The site on this archaeal Activator of Hsp90 ATPase homologue 1/2-like C-terminal domain-containing protein mixes acidic and basic side chains with aromatic rings and exposed glycine backbone. An antibody Fv must cover the nonpolar patches without leaving the neighbouring charges poorly paired.

Target: MSKTFAIEQSYYFKSAPEKVFNALTEPKSLERWFLSKAKLVPKKGGSFSFDWIGGYHMTGNVKRFEPNKTVSFSWTDKLESGKVAKTLASFEVSGKGKGTLLRLHHTGFKDPEHFAECSSRWGYYLTNMKSVLDHRTDLRSKYDW

Starting Fv: VH: DVQLQESGPSLVKPSQTLSLTCSVTGDFFILFRWSWIRKFPGNRLEYMGYVKSSGSAYYNPSLKSRISITRDTSKNQYYLDLNSVTTEDTATYYCANVYAVYWGQGTLVTVSA VL: DIVLTQSPATLSVTPGNSVSLSCRASQSISNDLHWYQQKSHESPRLLIKFASILQSGIPSRFSGSGSGTDFTLSINSVETEDFGMYFCQQDNNAHRTFGGGTKLEIK

This is the structural model for those sequences.
Amino acid sequence: MSKTFAIEQSYYFKSAPEKVFNALTEPKSLERWFLSKAKLVPKKGGSFSFDWIGGYHMTGNVKRFEPNKTVSFSWTDKLESGKVAKTLASFEVSGKGKGTLLRLHHTGFKDPEHFAECSSRWGYYLTNMKSVLDHRTDLRSKYDW
Amino acid sequence: DVQLQESGPSLVKPSQTLSLTCSVTGDFFILFRWSWIRKFPGNRLEYMGYVKSSGSAYYNPSLKSRISITRDTSKNQYYLDLNSVTTEDTATYYCANVYAVYWGQGTLVTVSA
Amino acid sequence: DIVLTQSPATLSVTPGNSVSLSCRASQSISNDLHWYQQKSHESPRLLIKFASILQSGIPSRFSGSGSGTDFTLSINSVETEDFGMYFCQQDNNAHRTFGGGTKLEIK
Repeated sequence: MSKTFAIEQSYYFKSAPEKVFNALTEPKSLERWFLSKAKLVPKKGGSFSFDWIGGYHMTGNVKRFEPNKTVSFSWTDKLESGKVAKTLASFEVSGKGKGTLLRLHHTGFKDPEHFAECSSRWGYYLTNMKSVLDHRTDLRSKYDW
Repeated sequence: DVQLQESGPSLVKPSQTLSLTCSVTGDFFILFRWSWIRKFPGNRLEYMGYVKSSGSAYYNPSLKSRISITRDTSKNQYYLDLNSVTTEDTATYYCANVYAVYWGQGTLVTVSA
Repeated sequence: DIVLTQSPATLSVTPGNSVSLSCRASQSISNDLHWYQQKSHESPRLLIKFASILQSGIPSRFSGSGSGTDFTLSINSVETEDFGMYFCQQDNNAHRTFGGGTKLEIK
């Protein structure tokens, strides 16, 4: 078996677990922090179609769905070689104090550069999710590094 | 929104280096891969290459070792250097993100003696 | 290189009529084919990505179809603002290439 890399990230939100989970699974909410256009059938096996600002596009299926607890997405990227990388992006939501702990577990990376780039992008977007949900500020429109 | 603007000389002599700058405003410069595309007289488009936020670059094989695309994230700029130009390099040069959704207005560069 | 061959080179059409523009790839590129419009004195504008996905703000009279090697851009009921150059572009791998273009003109 070849070795793979896993992205592990955690974020605290002041928002309640249901609100955090809805931000991962509702097209209008995804468009506020992550995507420019989203289509998503929120159930195990449901399809999705994601478009990012800048023109990146991805389709896939929901692999796990537990309302207000867990959602997992098949994650398909085309590498510079033309090869398709298939990974699994999993989110777990739980209450913590008055707010919510979000855990990202994104597994199956075989290419170190792909892993590093994706990890950095999750850092940006999940920080933006926190900014939108807790502070009503969309960082994607800001010129701030 | 993302805005791109090319700047640089409009006239370059054969055998010299063509150097252009793209200034990026709006969204995070480092979230996108940034490219150079040129349009020759006669409306032929050529994808020249792109640079990543890491500094790594892809180059069109036809331009081989005479092309360099670099970036300066502190200035939100990236650059094209094309060495040893000939009259065949006369074109309108565009900066664009790698998925070519955002384009600059283009700048005509003429290579002539 | 993956060569994209566009045909016809020039297409004359009376406004109100429909047209189809062809792009053929020298090898299979799955659906990694994108269509651009470029009007005089403007930068290219993305119309359709991944063969068939119409971009936001592009009129519904534009549509795309095809996969593998044969692709078509269709314009239903051409309007005077539609004339200009049309390019296909592929990104099946990092070595992106454009087709030679089709000029759409009013006649």

Nothing here is measured: all structures and effects on binding are model predictions. Numbering is sequential along each chain. Binder residues are marked HC (heavy chain) or LC (light chain), and unmarked residues are the target's. Each design is compared with its parent, the best design so far.

The first design substitutes L to I at HC position 31 and Y to H at HC position 102, whose original residues rest against Y124 and G54, respectively. Predicted binding worsens. HC I31 has no stable contact and HC H102 only grazes G54, so reduced packing is the likely cause.

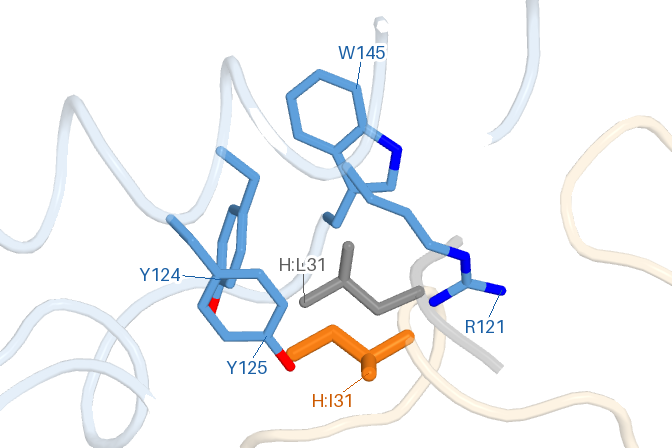
L to I at HC position 31 is shown with R121, Y124, Y125 and W145, with the old side chain gray, the new one orange and target residues blue. Dashes in these pictures mark polar contacts in a single prediction; the text counts only contacts that most of the models share.

The next design substitutes Y to S at HC position 99 and I to G at LC position 53. The tyrosine covers G55 and Y56, and the isoleucine meets H57. The variant is predicted to be a much weaker binder and cannot be placed reliably. Both substitutions probably strip useful cover from this strand.

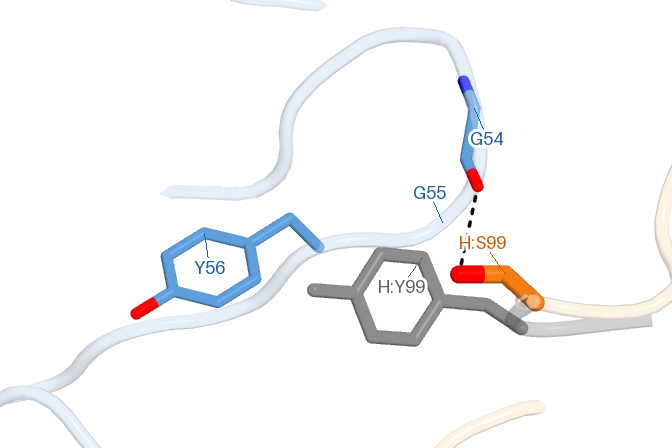
Y to S at HC position 99 is shown with G54, G55 and Y56.

In CDR-H1, I to P at HC position 30 accompanies R to W at HC position 33. The isoleucine has no lasting contact, while the arginine pairs with E80 and E117 but lies near the like charge of R121. Carrying both, the binder improves in predicted binding and becomes the parent. HC P30 meets Y124, HC W33 lies against E80 and E117, and HC F28 reaches Y143, although HC K52 loses its salt bridge to E117. Added packing and relief of repulsion may outweigh the lost ion pairs.

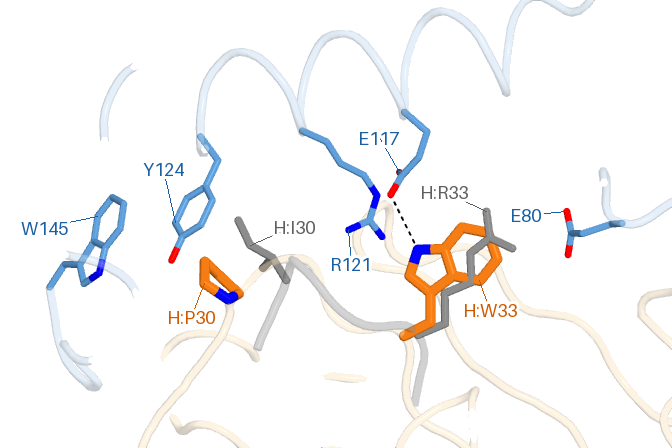
R to W at HC position 33 and I to P at HC position 30 are shown with E80, E117, R121 and Y124.

L to D at HC position 31 comes with A to N at LC position 94. The leucine now lacks a stable contact, and the alanine touches E80 and hydrogen-bonds to it backbone to backbone. Modelled recognition is poorer than in the parent. Yet HC D31 pairs with R121, HC K52 regains E117, and LC N94 keeps the alanine's interactions. These contacts do not explain the decline.

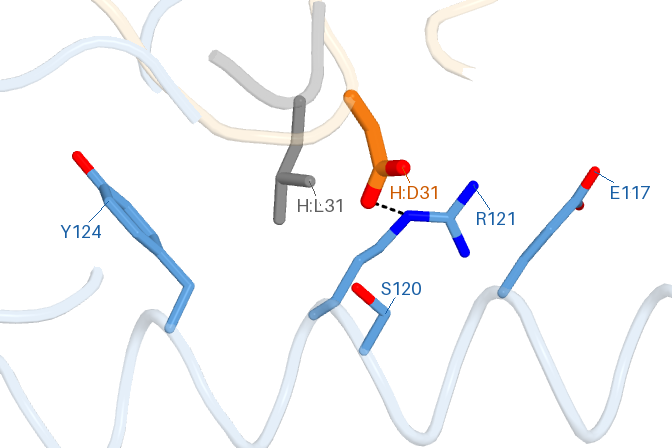
L to D at HC position 31 is shown with E117, S120, R121 and Y124.

Y to F at HC position 58 and K to S at LC position 49 replace a tyrosine that brushes E80 and a lysine paired with D51. Predicted binding roughly holds, and the parent stays. HC F58 remains marginal and LC S49 loses contact, suggesting that neither the hydroxyl nor this salt bridge contributes much here.

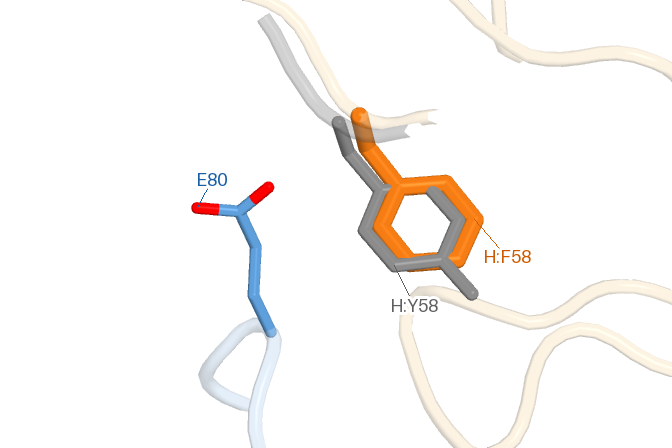
Y to F at HC position 58 is shown with E80.

Another design combines F to M at HC position 29, V to T at HC position 101 and A to N at LC position 94. The phenylalanine has no persistent contact, the valine sits against G54, and the alanine meets E80. The variant is computed to be a far weaker binder. Without a dependable pose, the cause remains unresolved.

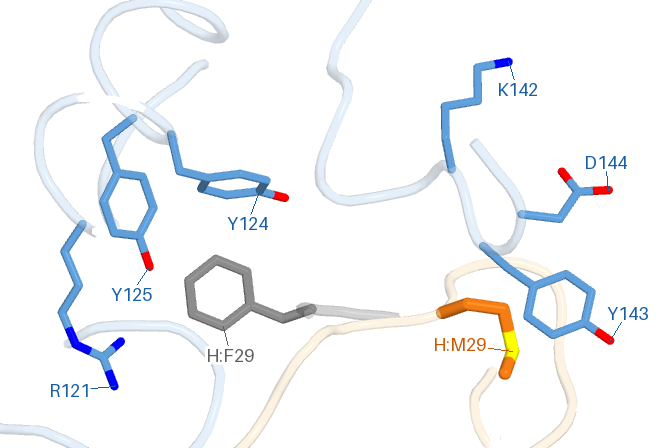
F to M at HC position 29, overlaid on the parent's pose, is shown with R121, Y124, Y125 and Y143.

F to L at HC position 29 and W to I at HC position 33 replace the same phenylalanine and the tryptophan lying against E80 and E117. The binder is about unchanged in predicted binding, and the parent is kept. HC L29 has no stable contact, and HC I33 retains only E80. The pose shifts, costing the hydrogen bonds from HC Y50 and LC A94 to E80, while HC D27, HC K52 and HC S56 gain S141, E117 and E113, respectively. The gains plausibly offset the losses.

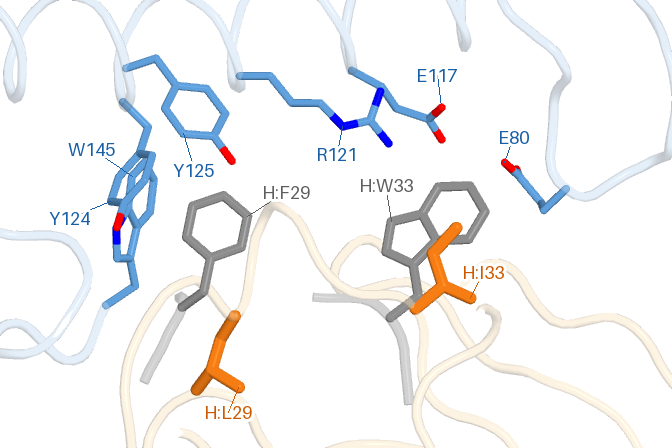
W to I at HC position 33 and F to L at HC position 29 are shown with E80, E117, R121 and Y124.

F to L at HC position 28, W to R at HC position 34 and S to R at HC position 53 enter together. The phenylalanine contacts Y143, the tryptophan has no regular partner, and the serine skims E117. Predicted recognition improves, making this the parent. HC L28 forms a backbone hydrogen bond with D144, HC R34 pairs with the D144 carboxylate, and HC R53 hydrogen-bonds to S120 and lies against W145. Together they appear to secure the target's C-terminal loop, though their shares cannot be separated.

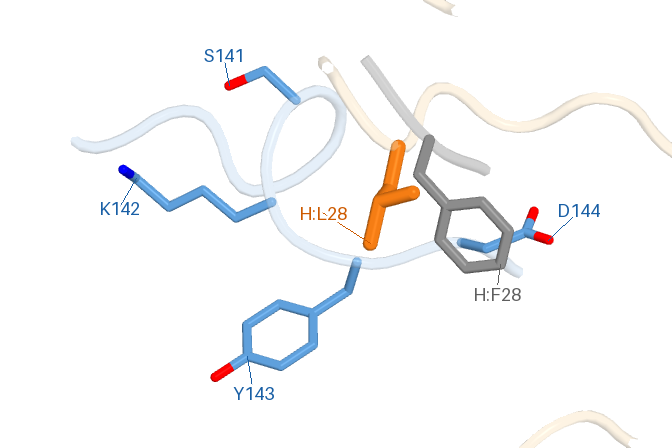
F to L at HC position 28 is shown with S141, K142, Y143 and D144.

P to L at HC position 30 and S to G at HC position 56 replace a proline now against Y124 and R140 and a serine at the fringe of E113. Computed binding worsens sharply. HC L30 meets I53 instead, and HC G56 has no stable contact. Losing the proline's ring may disturb the shape of CDR-H1.

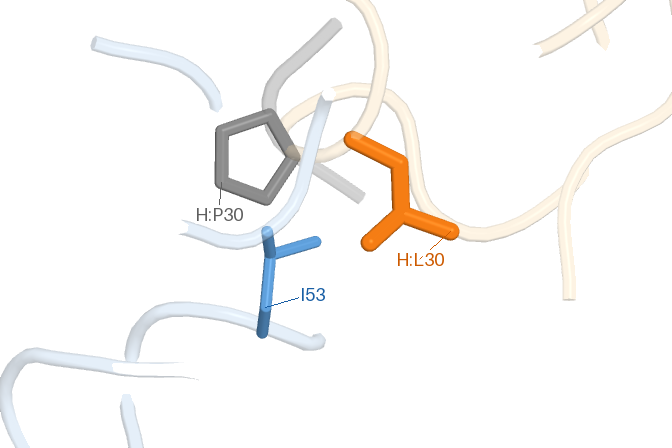
P to L at HC position 30, with the parent overlaid on the new pose, is shown with I53.

L to N at HC position 28 and P to G at HC position 30 replace the residue bonded to the D144 backbone and the proline against Y124 and R140. The variant is predicted to bind more weakly. HC N28 only brushes Y143 and D144, and HC G30 only I53, G54 and D144. HC D27 gains S141 and HC V101 gains G54, but these apparently cannot compensate for a looser loop.

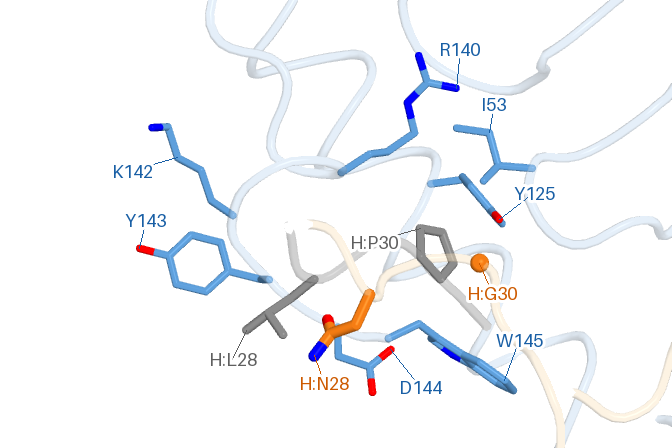
P to G at HC position 30 and L to N at HC position 28 are shown with I53, R140, Y143 and D144.

F to L at HC position 32 accompanies S to V at HC position 56. The phenylalanine nestles among W52, G54, Y56 and R121, and the serine is peripheral to E113. With both, the binder is greatly impaired in predicted binding. HC L32 reaches only W145 and HC V56 has no lasting contact, though HC K52 regains E117. Leucine probably cannot fill the space a flat aromatic ring occupies.

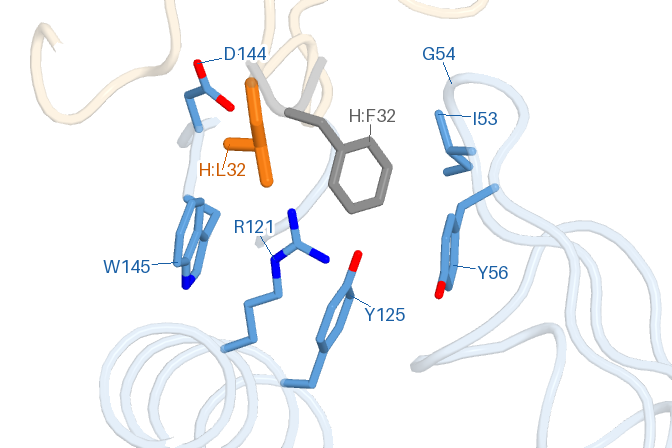
F to L at HC position 32 is shown with G54, Y56, R121 and W145.

P to L at HC position 30, F to I at HC position 32 and A to T at LC position 94 alter the same proline and phenylalanine, plus the alanine bonded to E80. Modelled recognition is far poorer. HC L30 scarcely reaches W145, HC I32 disengages, and LC T94 touches E80 without the backbone bond. HC L31 gains Y124, but HC R34 loses D144 and HC Y50 no longer rests against E80. The disruption likely spreads beyond the substituted positions.

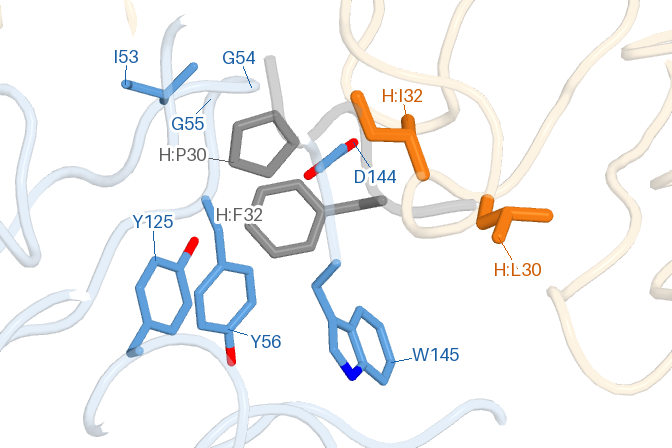
F to I at HC position 32 and P to L at HC position 30 are shown with I53, G54, Y56 and W145.

F to L at LC position 50 and N to T at LC position 93 replace a ring against H57 and an amide loosely adjoining E80, S81 and G82. Predicted binding improves, and this design becomes the parent. LC L50 keeps H57, and LC T93 settles against S81. LC K49 gains H57 and a hydrogen bond to the G55 backbone, while HC L28 gains K142. The more compact side chains may allow a closer fit.

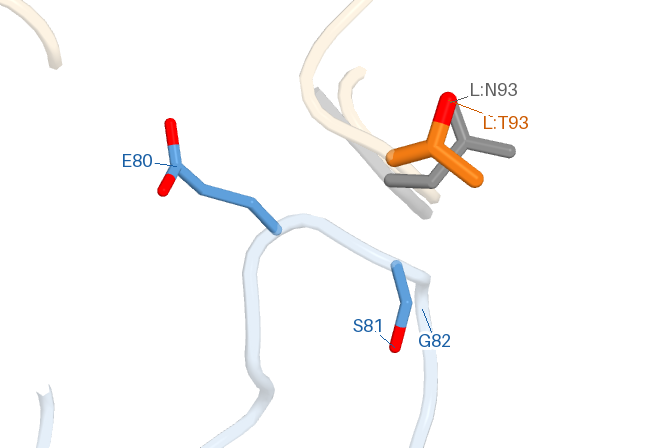
N to T at LC position 93 is shown with E80, S81 and G82.

L to M at HC position 28 accompanies F to D at HC position 29. The leucine hydrogen-bonds backbone to backbone with S141 and D144 and touches K142 and Y143. The phenylalanine now contacts I53, R140 and S141, with a backbone bond to R140. The variant is expected to be a weaker binder. The pose moves: HC M28 meets Y124, R140 and S141, and HC D29 pairs with R121. Despite gains elsewhere, HC P30 loses R140, HC L31 loses D144 and HC F32 loses W52, suggesting that the new ion pair does not repay the displacement of CDR-H1.

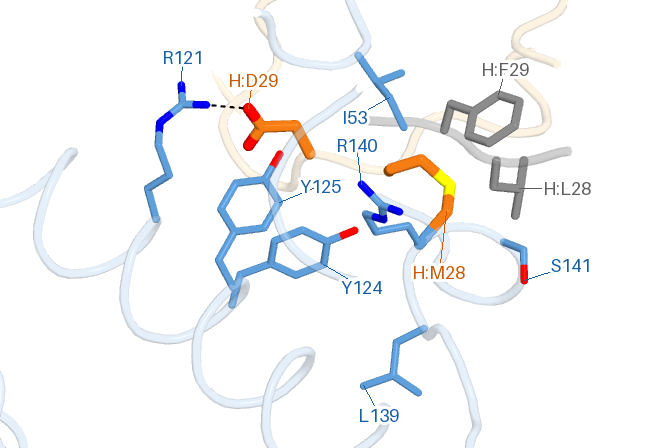
L to M at HC position 28 and F to D at HC position 29, with the parent overlaid on the new pose, are shown with I53, R121, Y124 and R140.

The best design overall carries HC L28, P30, W33, R34 and R53 with LC L50 and T93. It is predicted to bind far better than the starting Fv, through a confidently modelled interface.

Final Fv: VH: DVQLQESGPSLVKPSQTLSLTCSVTGDLFPLFWRSWIRKFPGNRLEYMGYVKRSGSAYYNPSLKSRISITRDTSKNQYYLDLNSVTTEDTATYYCANVYAVYWGQGTLVTVSA VL: DIVLTQSPATLSVTPGNSVSLSCRASQSISNDLHWYQQKSHESPRLLIKLASILQSGIPSRFSGSGSGTDFTLSINSVETEDFGMYFCQQDNTAHRTFGGGTKLEIK

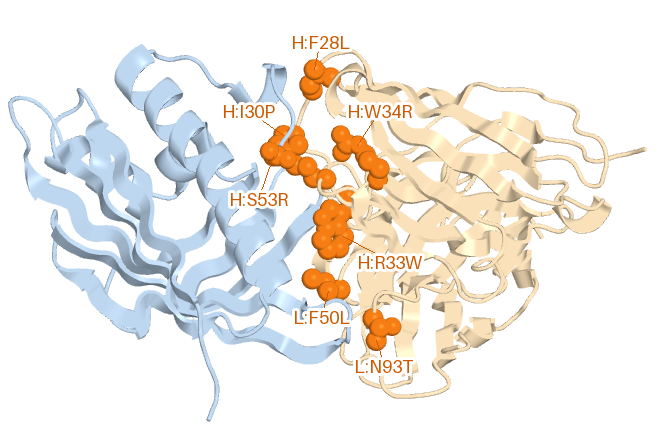
The final complex is shown with the target pale blue, the binder pale orange and side chains that differ from the start as orange spheres.

Because the substitutions come in groups, individual preferences are inferences. The predictions favor a CDR-H1 that bonds backbone to backbone with the target's C-terminal loop through nonpolar HC L28 and F29, with proline at HC 30 against Y124 and R140 and an aromatic ring at HC 32 among W52, G54, Y56 and R121. HC 33 appears to suit a bulky neutral residue, while arginines at HC 34 and 53 serve D144 and S120/W145, respectively. HC K52 supplies positive charge to E80 and E113, and LC D32 supplies negative charge to K78. The strand from G54 to H57 favors cover from HC Y99, HC Y102, LC L50 and LC I53, and small residues at LC 93 and 94 fit S81 and E80. The predictions argue against replacing HC P30 or F32, shrinking the side chains over that strand, or adding aspartate at HC 29 or 31 merely to pair with R121.